Student: Which surface of the target does the binder cover?

Tutor: A mostly helical patch on a flowering-plant caffeoyl-CoA O-methyltransferase. The binder, a 63-residue miniprotein, starts with strands and a loop lying against it. All structures and binding changes here are computed predictions, not observations.

Student: These are the starting sequences.

Target: MMTSPDEAQFFSMLLKLINAKNTMEIGVFTGYSLLATALAIPDDGKILALDITKEHYEKGLPIIQKAGVAHKIDFREGPALPLLDQLIQDVSSTKEKYHGTFDFVFVDADKDNYVNYHKRLIELVKVGGVIGYDNTLWGGSVVAPPDADLDEHFLYLRDFVQELNKALAVDPRIEICQISIADGVTLCRRIG

Binder: PPVSGTAFAKEVWQDKDGNWRARAFVVFFDEDGNMMDIEEKDLEINDDGTAKVTENLPVPVVL

Here is the predicted structure of the unmutated complex.
């Protein structure tokens, strides 16, 4: 699912307001949100970009290169969970380079793993840093009555989005704010 | 061919005639949502928030 233009502009402003330099993006697809982030962060800023496949990213890469910001991107192909676990468990690099170092993390990927991503990302984002989870209103399905006549695909993914929302609401390490832009964005600011 | 476009404003100002202007990266998309091209352009901003330029755009661009 492609990031909307208004959502991209929102994150551009947010990145500038928090002076983000060291960032991560899980779920790159064609690279539009990645381009938006790359344009918003300083010239020496970095984006660790994770996607299960490079195919779509490679289509967007010439555009990112033409914009002059491809040097900010460290793209890693593969399932995100093993890559996140590697960042956390690498004592020589993760504890000193990655653990608690990310200013901003954007998650726009497989909804059924958002809770699993959160368990890792809370270790990686700095205190005071922000994690943005995309599509957390999920077409309004998260607040619909249990017997609402919703498409079966929305119902399947709704349960996982509801699971994330519940987990975030009770997590004492974060402050949350859900914003009704696009299909819902939940911002999590790490406080401990 | 592109079917839509959006812009990332770098700089916004009011010119001497009172028109709102922007210097922006303009990204053009195909019907599948792939980015096709990016250009840096001067845009004039309409009262409805859309952009017009001193040169032709192949599609409307939203700021």
């Amino acid at each position: 699912m492609m990031t909307s233009p208004d959502e991209a502009q929102f994150f551009s402003m947010l990145l500038k307001l928090i002076n983000a330099k060291n960032t991560m993006e899980i779920g790159v697809f064609t690279g539009y949100s990645l381009l938006a982030t790359a344009l918003a962060i300083p010239d020496d800023g970095k984006i660790l970009a994770l996607d299960i496949t490079k195919e779509h990213y490679e289509k967007g890469l010439p555009i990112i290169q033409k914009a002059g910001v491809a040097h900010k991107i460290d793209f890693r192909e593969g399932p995100a969970l093993p890559l996140l676990d590697q960042l956390i468990q690498d004592v020589s690099s993760t504890k000193e380079k990655y653990h608690g170092t990310f200013d901003f993390v954007f998650v726009d990927a497989d909804k059924d793993n958002y809770v699993n991503y959160h368990k890792r990302l809370i270790e990686l984002v700095k205190v005071g840093g922000v994690i943005g989870y995309d599509n957390t209103l999920w077409g309004g399905s998260v607040v619909a009555p249990p017997d609402a006549d919703l498409d079966e695909h929305f119902l399947y993914l709704r349960d996982f989005v509801q699971e994330l929302n519940k987990a975030l609401a009770v997590d004492p390490r974060i402050e949350i704010c859900q914003i009704s832009i696009a299909d819902g964005v939940t911002l999590c600011r790490r406080i401990g | 061919p592109p079917v839509s476009g959006t812009a990332f404003a770098k700089e916004v100002w009011q010119d001497k005639d009172g028109n709102w202007r922007a210097r922006a990266f303009v990204v053009f998309f195909d019907e599948d949502g792939n980015m096709m091209d990016i250009e840096e352009k001067d845009l004039e901003i309409n009262d409805d928030g859309t952009a017009k330029v001193t040169e032709n755009l192949p599609v409307p661009v939203v700021l």

Each round mutates the best binder so far, the reference. What happens in round 1, with F8->Y and F29->Y?

Tutor: Binder F8 rests against target A8, Q9, Y32, A36 and L39, and binder F29 against M2 and Y32. The double mutant ranks worse and is dropped. It cannot be placed reliably on the target, so contacts offer no explanation.

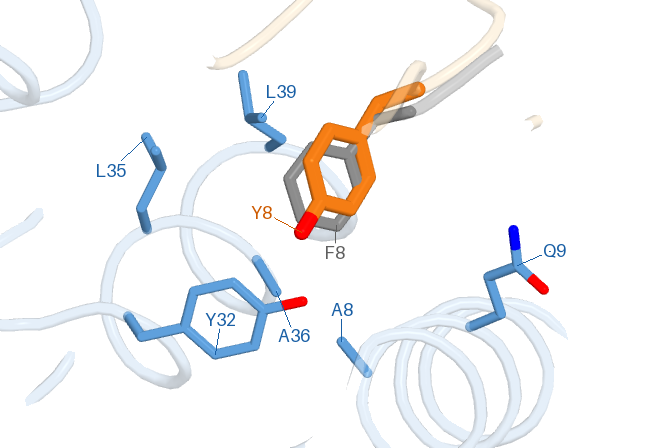
Binder F8->Y near target A8, Q9, Y32, A36 and L39, with the old side chain gray, the new one orange and target residues blue. Each close-up shows one of several predicted models, with close polar atoms joined by dashes; only those that persist from model to model count as bonds in the text.

Student: Round 2 brings P58->I and L63->Q.

Tutor: Neither old residue touches the target consistently. The pair is predicted to bind more tightly and becomes the reference. I58 makes no lasting contact, while Q63 forms backbone hydrogen bonds with target Q9 and K16. Binder I38, P60 and V62 gain contacts with target A67, P5 and A8 respectively, though binder T6 leaves P5 and binder A7 loses its bond to Q9. The binder seems to settle differently, but neither mutation alone can be credited.

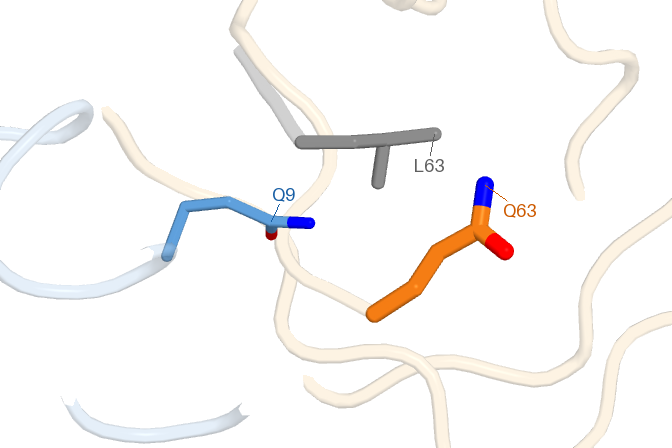
Binder L63->Q near target Q9, with the old binder laid onto the new pose.

Student: And V62->L in round 3?

Tutor: Binder V62 lies against target A8 and Q9. Leucine ranks about the same, so valine stays. It meets the same residues, and its extra carbon apparently adds little.

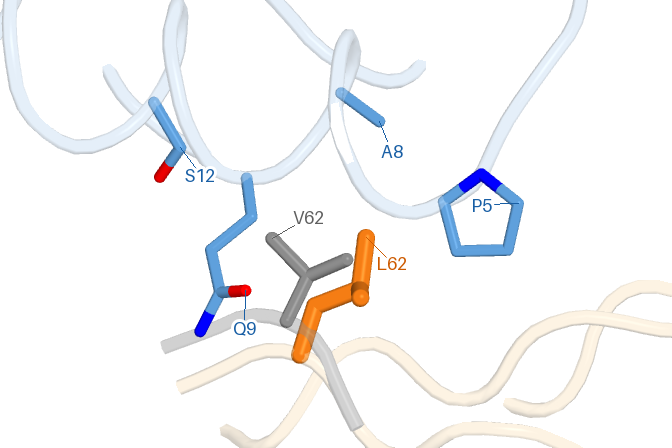
Binder V62->L beside target P5, A8, Q9 and S12.

Student: Round 4 is F29->M.

Tutor: The binder's ring touches target M2 and Y32. Methionine is predicted to bind better and is carried forward. It keeps Y32 but leaves M2, and binder I38 loses a backbone hydrogen bond to target K66. A flexible chain may fit Y32 more comfortably, though the contacts alone do not explain the gain.

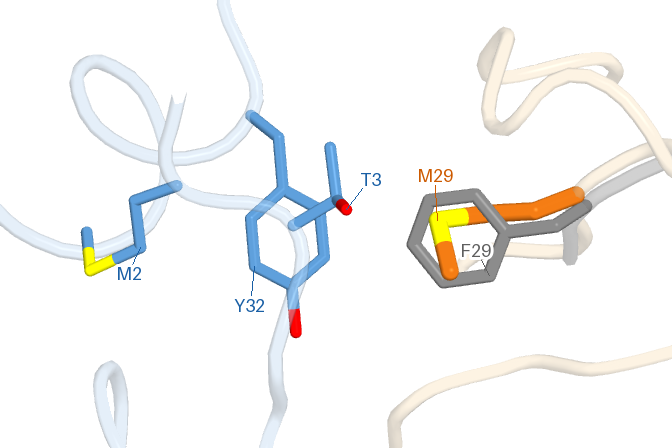
Binder F29->M beside target M2, T3 and Y32.

Student: What about D37->Q in round 5?

Tutor: Binder D37 forms a salt bridge with target K66. Predicted binding is essentially unchanged, and D37 remains. Glutamine only grazes target I63, while binder Q63 gains a backbone hydrogen bond with target S12. The bridge seems dispensable, perhaps because water competes for surface charges.

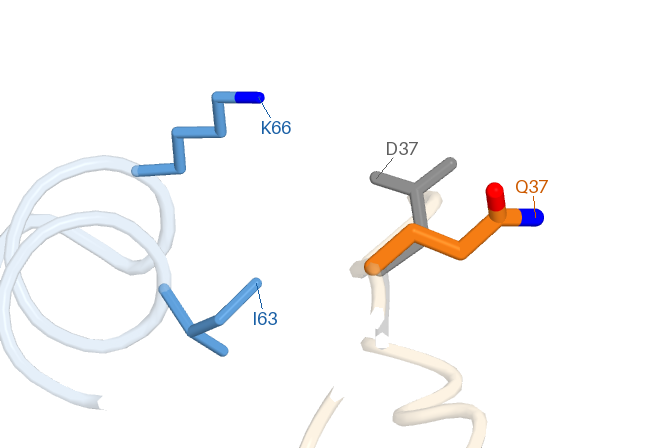
Binder D37->Q near target I63 and K66.

Student: Round 6 tries F25->Y.

Tutor: Binder F25 sits against target L39 and A67. The mutant ranks level with the reference and is not adopted. Tyrosine keeps those contacts and hydrogen-bonds to the backbone of A67, which may only repay the cost of taking its hydroxyl out of water.

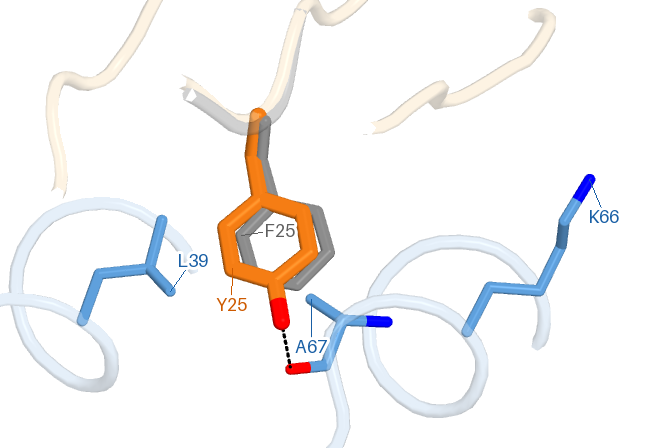
Binder F25->Y beside target L39, K66 and A67.

Student: How does I38->K fare in round 7?

Tutor: Binder I38 nestles against target I63, K66 and A67. With lysine, the design is predicted to bind far more weakly, so isoleucine stays. K38 loses A67, and binder F25 shifts from target L39 toward I63 and K66. A positive charge probably suits neither this hydrophobic spot nor the neighboring target lysine.

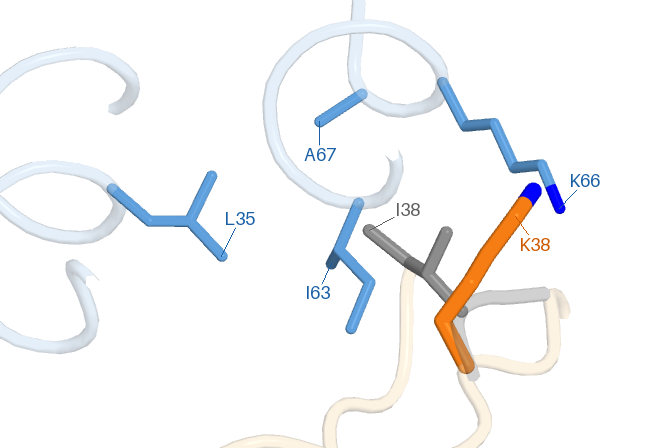
Binder I38->K among target L35, I63, K66 and A67.

Student: Round 8 combines F8->W and P60->L.

Tutor: In the reference, binder F8 contacts target Y32, A36 and L39, and binder P60 contacts P5. Together the mutations rank far worse and are discarded. W8 reaches target A8 and S12 but leaves Y32, and L60 merely brushes Q9. Binder T6, F25 and V62 also lose contacts, although V27 gains target Y32. The larger ring may disturb the fit, but losing the rigid proline could matter too.

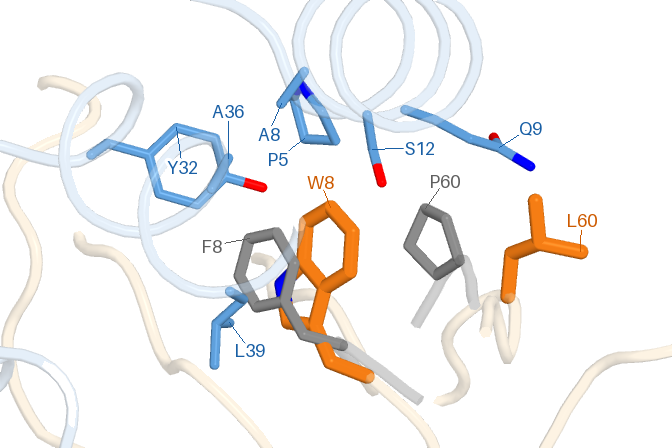
Binder F8->W and P60->L near target P5, A8, Q9, S12, Y32, A36 and L39.

Student: What does G5->N do in round 9?

Tutor: Binder G5 has no regular partner on the target. Asparagine is predicted to bind worse and is not kept. It hydrogen-bonds to the backbone of target T3 and touches P5 and Y32, while binder T6 loses its packing against Y32. Despite further contacts gained elsewhere, displacing T6 or giving up glycine's backbone freedom may cost more.

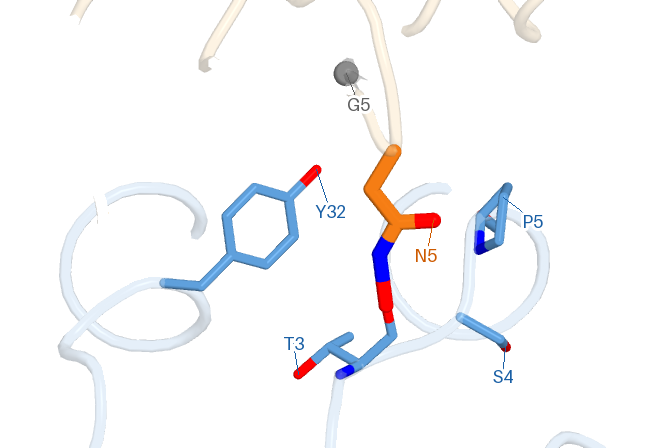
Binder G5->N near target T3, S4, P5 and Y32.

Student: Round 10 is F25->L.

Tutor: Here binder F25 again spans target L39 and A67. The ranking hardly moves, and phenylalanine stays. Leucine holds only A67, while binder I38 regains its backbone bond with target K66. Taken with the tyrosine result, this suggests a tolerant position that needs no aromatic ring.

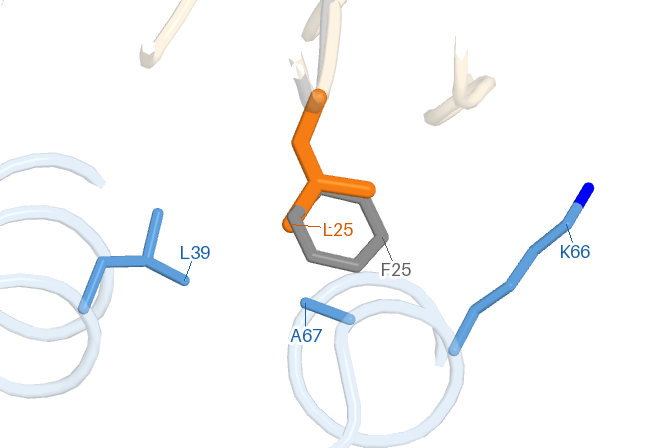
Binder F25->L beside target L39, K66 and A67.

Student: And F8->L with D37->L in round 11?

Tutor: Binder F8 leans on target Y32, A36 and L39, and D37 pairs with target K66. This design is predicted to bind much worse and is set aside. L8 just skims target Q9 and L39, L37 just skims I63, and binder I38, P60 and V62 lose contacts. Since glutamine removed the salt bridge harmlessly, the missing ring is the likelier cause, though leucine at 37 is untested alone.

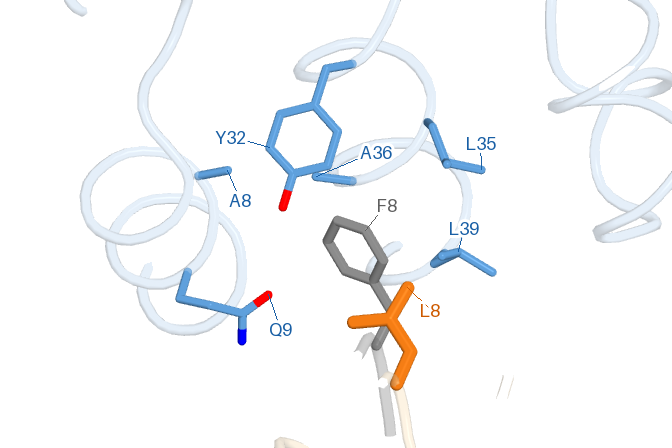
Binder F8->L near target A8, Q9, Y32, L35, A36 and L39.

Student: Round 12 makes T6->L.

Tutor: Binder T6 both touches target Y32 and hydrogen-bonds to it. The mutant is predicted to bind more weakly, leaving the reference as it is. Leucine contacts target P5 and Y32 but has no hydroxyl, so the lost hydrogen bond plausibly outweighs the added hydrophobic surface.

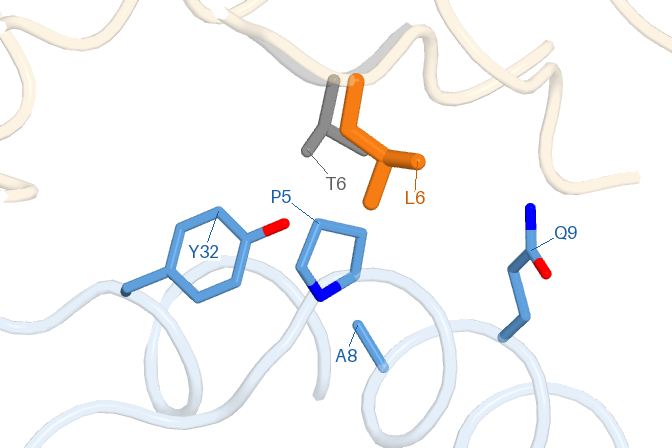
Binder T6->L beside target P5, A8, Q9 and Y32.

Student: What comes of N34->W in round 13?

Tutor: N34, in a binder loop, makes only glancing contact with target T30. Tryptophan ranks better and joins the reference. It lies against target F29, T30, H56 and K59, while binder I38 and Q63 gain backbone hydrogen bonds with target K66 and S12. The broad ring probably buries surface that asparagine leaves uncovered.

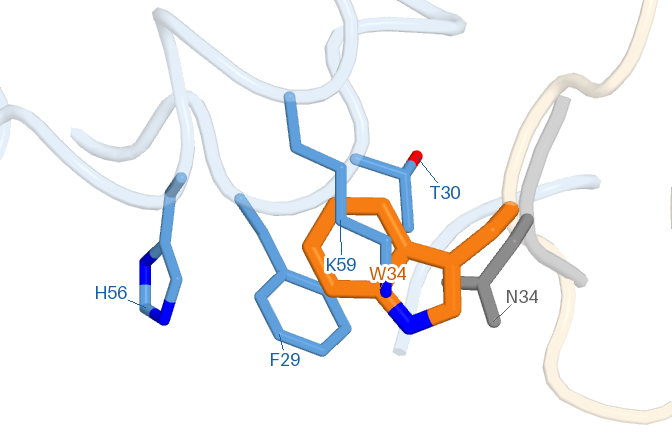
Binder N34->W beside target F29, T30, H56 and K59.

Student: Round 14 pairs F8->Y with M35->F.

Tutor: Binder F8 meets target Y32, A36 and L39, while binder M35 fits among G31, Y32, G60 and I63. The combination ranks far worse, and neither mutation is kept. Y8 trades packing against Y32 for a hydrogen bond, F35 keeps methionine's neighbors, and binder T6 and V62 lose packing against target Y32 and P5. A hydroxyl in a hydrophobic site or a rigid ring in a tight one could be responsible.

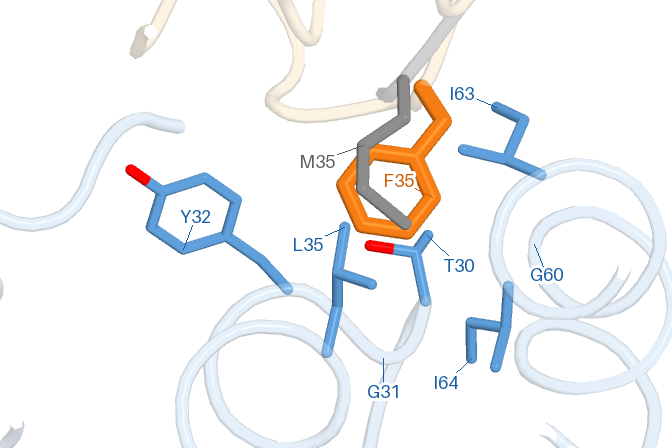
Binder M35->F among target T30, G31, Y32, L35, G60, I63 and I64.

Student: And M35->A in round 15?

Tutor: Binder M35 reaches target G31, Y32, G60 and I63. Alanine is predicted to bind worse, so methionine stays. Only the I63 contact survives. Glycines have no side chain, and a methyl group is probably too short to fill the hollow they leave.

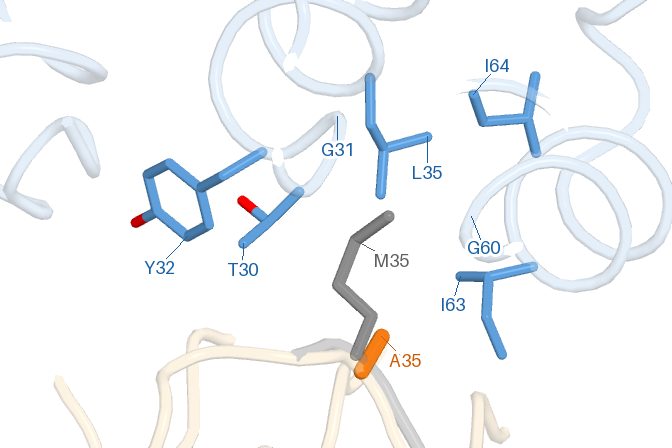
Binder M35->A among target T30, G31, Y32, L35, G60, I63 and I64.

Student: Which design is best overall?

Tutor: The one from round 13, carrying P58->I, L63->Q, F29->M and N34->W. It ranks far better than the start, and its interface is predicted with confidence.

Final binder: PPVSGTAFAKEVWQDKDGNWRARAFVVFMDEDGWMMDIEEKDLEINDDGTAKVTENLIVPVVQ

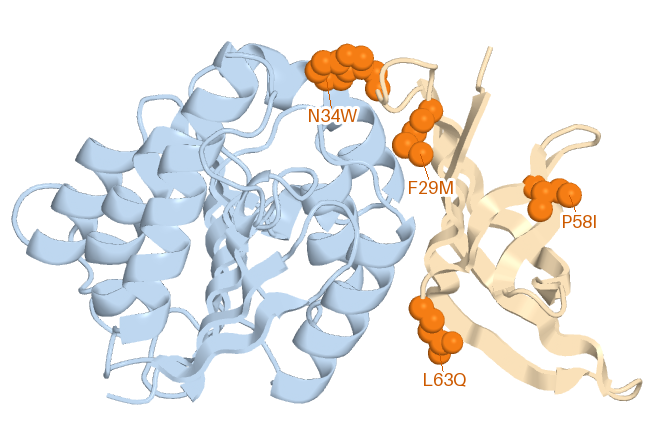
The final complex, with the target pale blue, the binder pale orange and side chains that differ from the start as orange spheres.

Student: So what does this target want from a binder?

Tutor: The predictions favor well-fitted hydrophobic side chains over its helices. On the binder, that means isoleucine at 38 against target I63, K66 and A67, a long flexible methionine at 35 over G31 and G60, and tryptophan at 34 toward F29 and H56. Target Y32 is best served by binder M29, a hydrogen-bonding T6 and probably F8; every design replacing F8 ranks worse, though each carries another mutation.

The binder's tail is favored with I58 and Q63 together, the latter making a backbone hydrogen bond with target S12. Binder positions 25, 37 and 62 accept the replacements tried. The predictions argue against lysine at 38, alanine at 35, leucine at 6 and asparagine at 5, and against assuming that an added contact improves binding.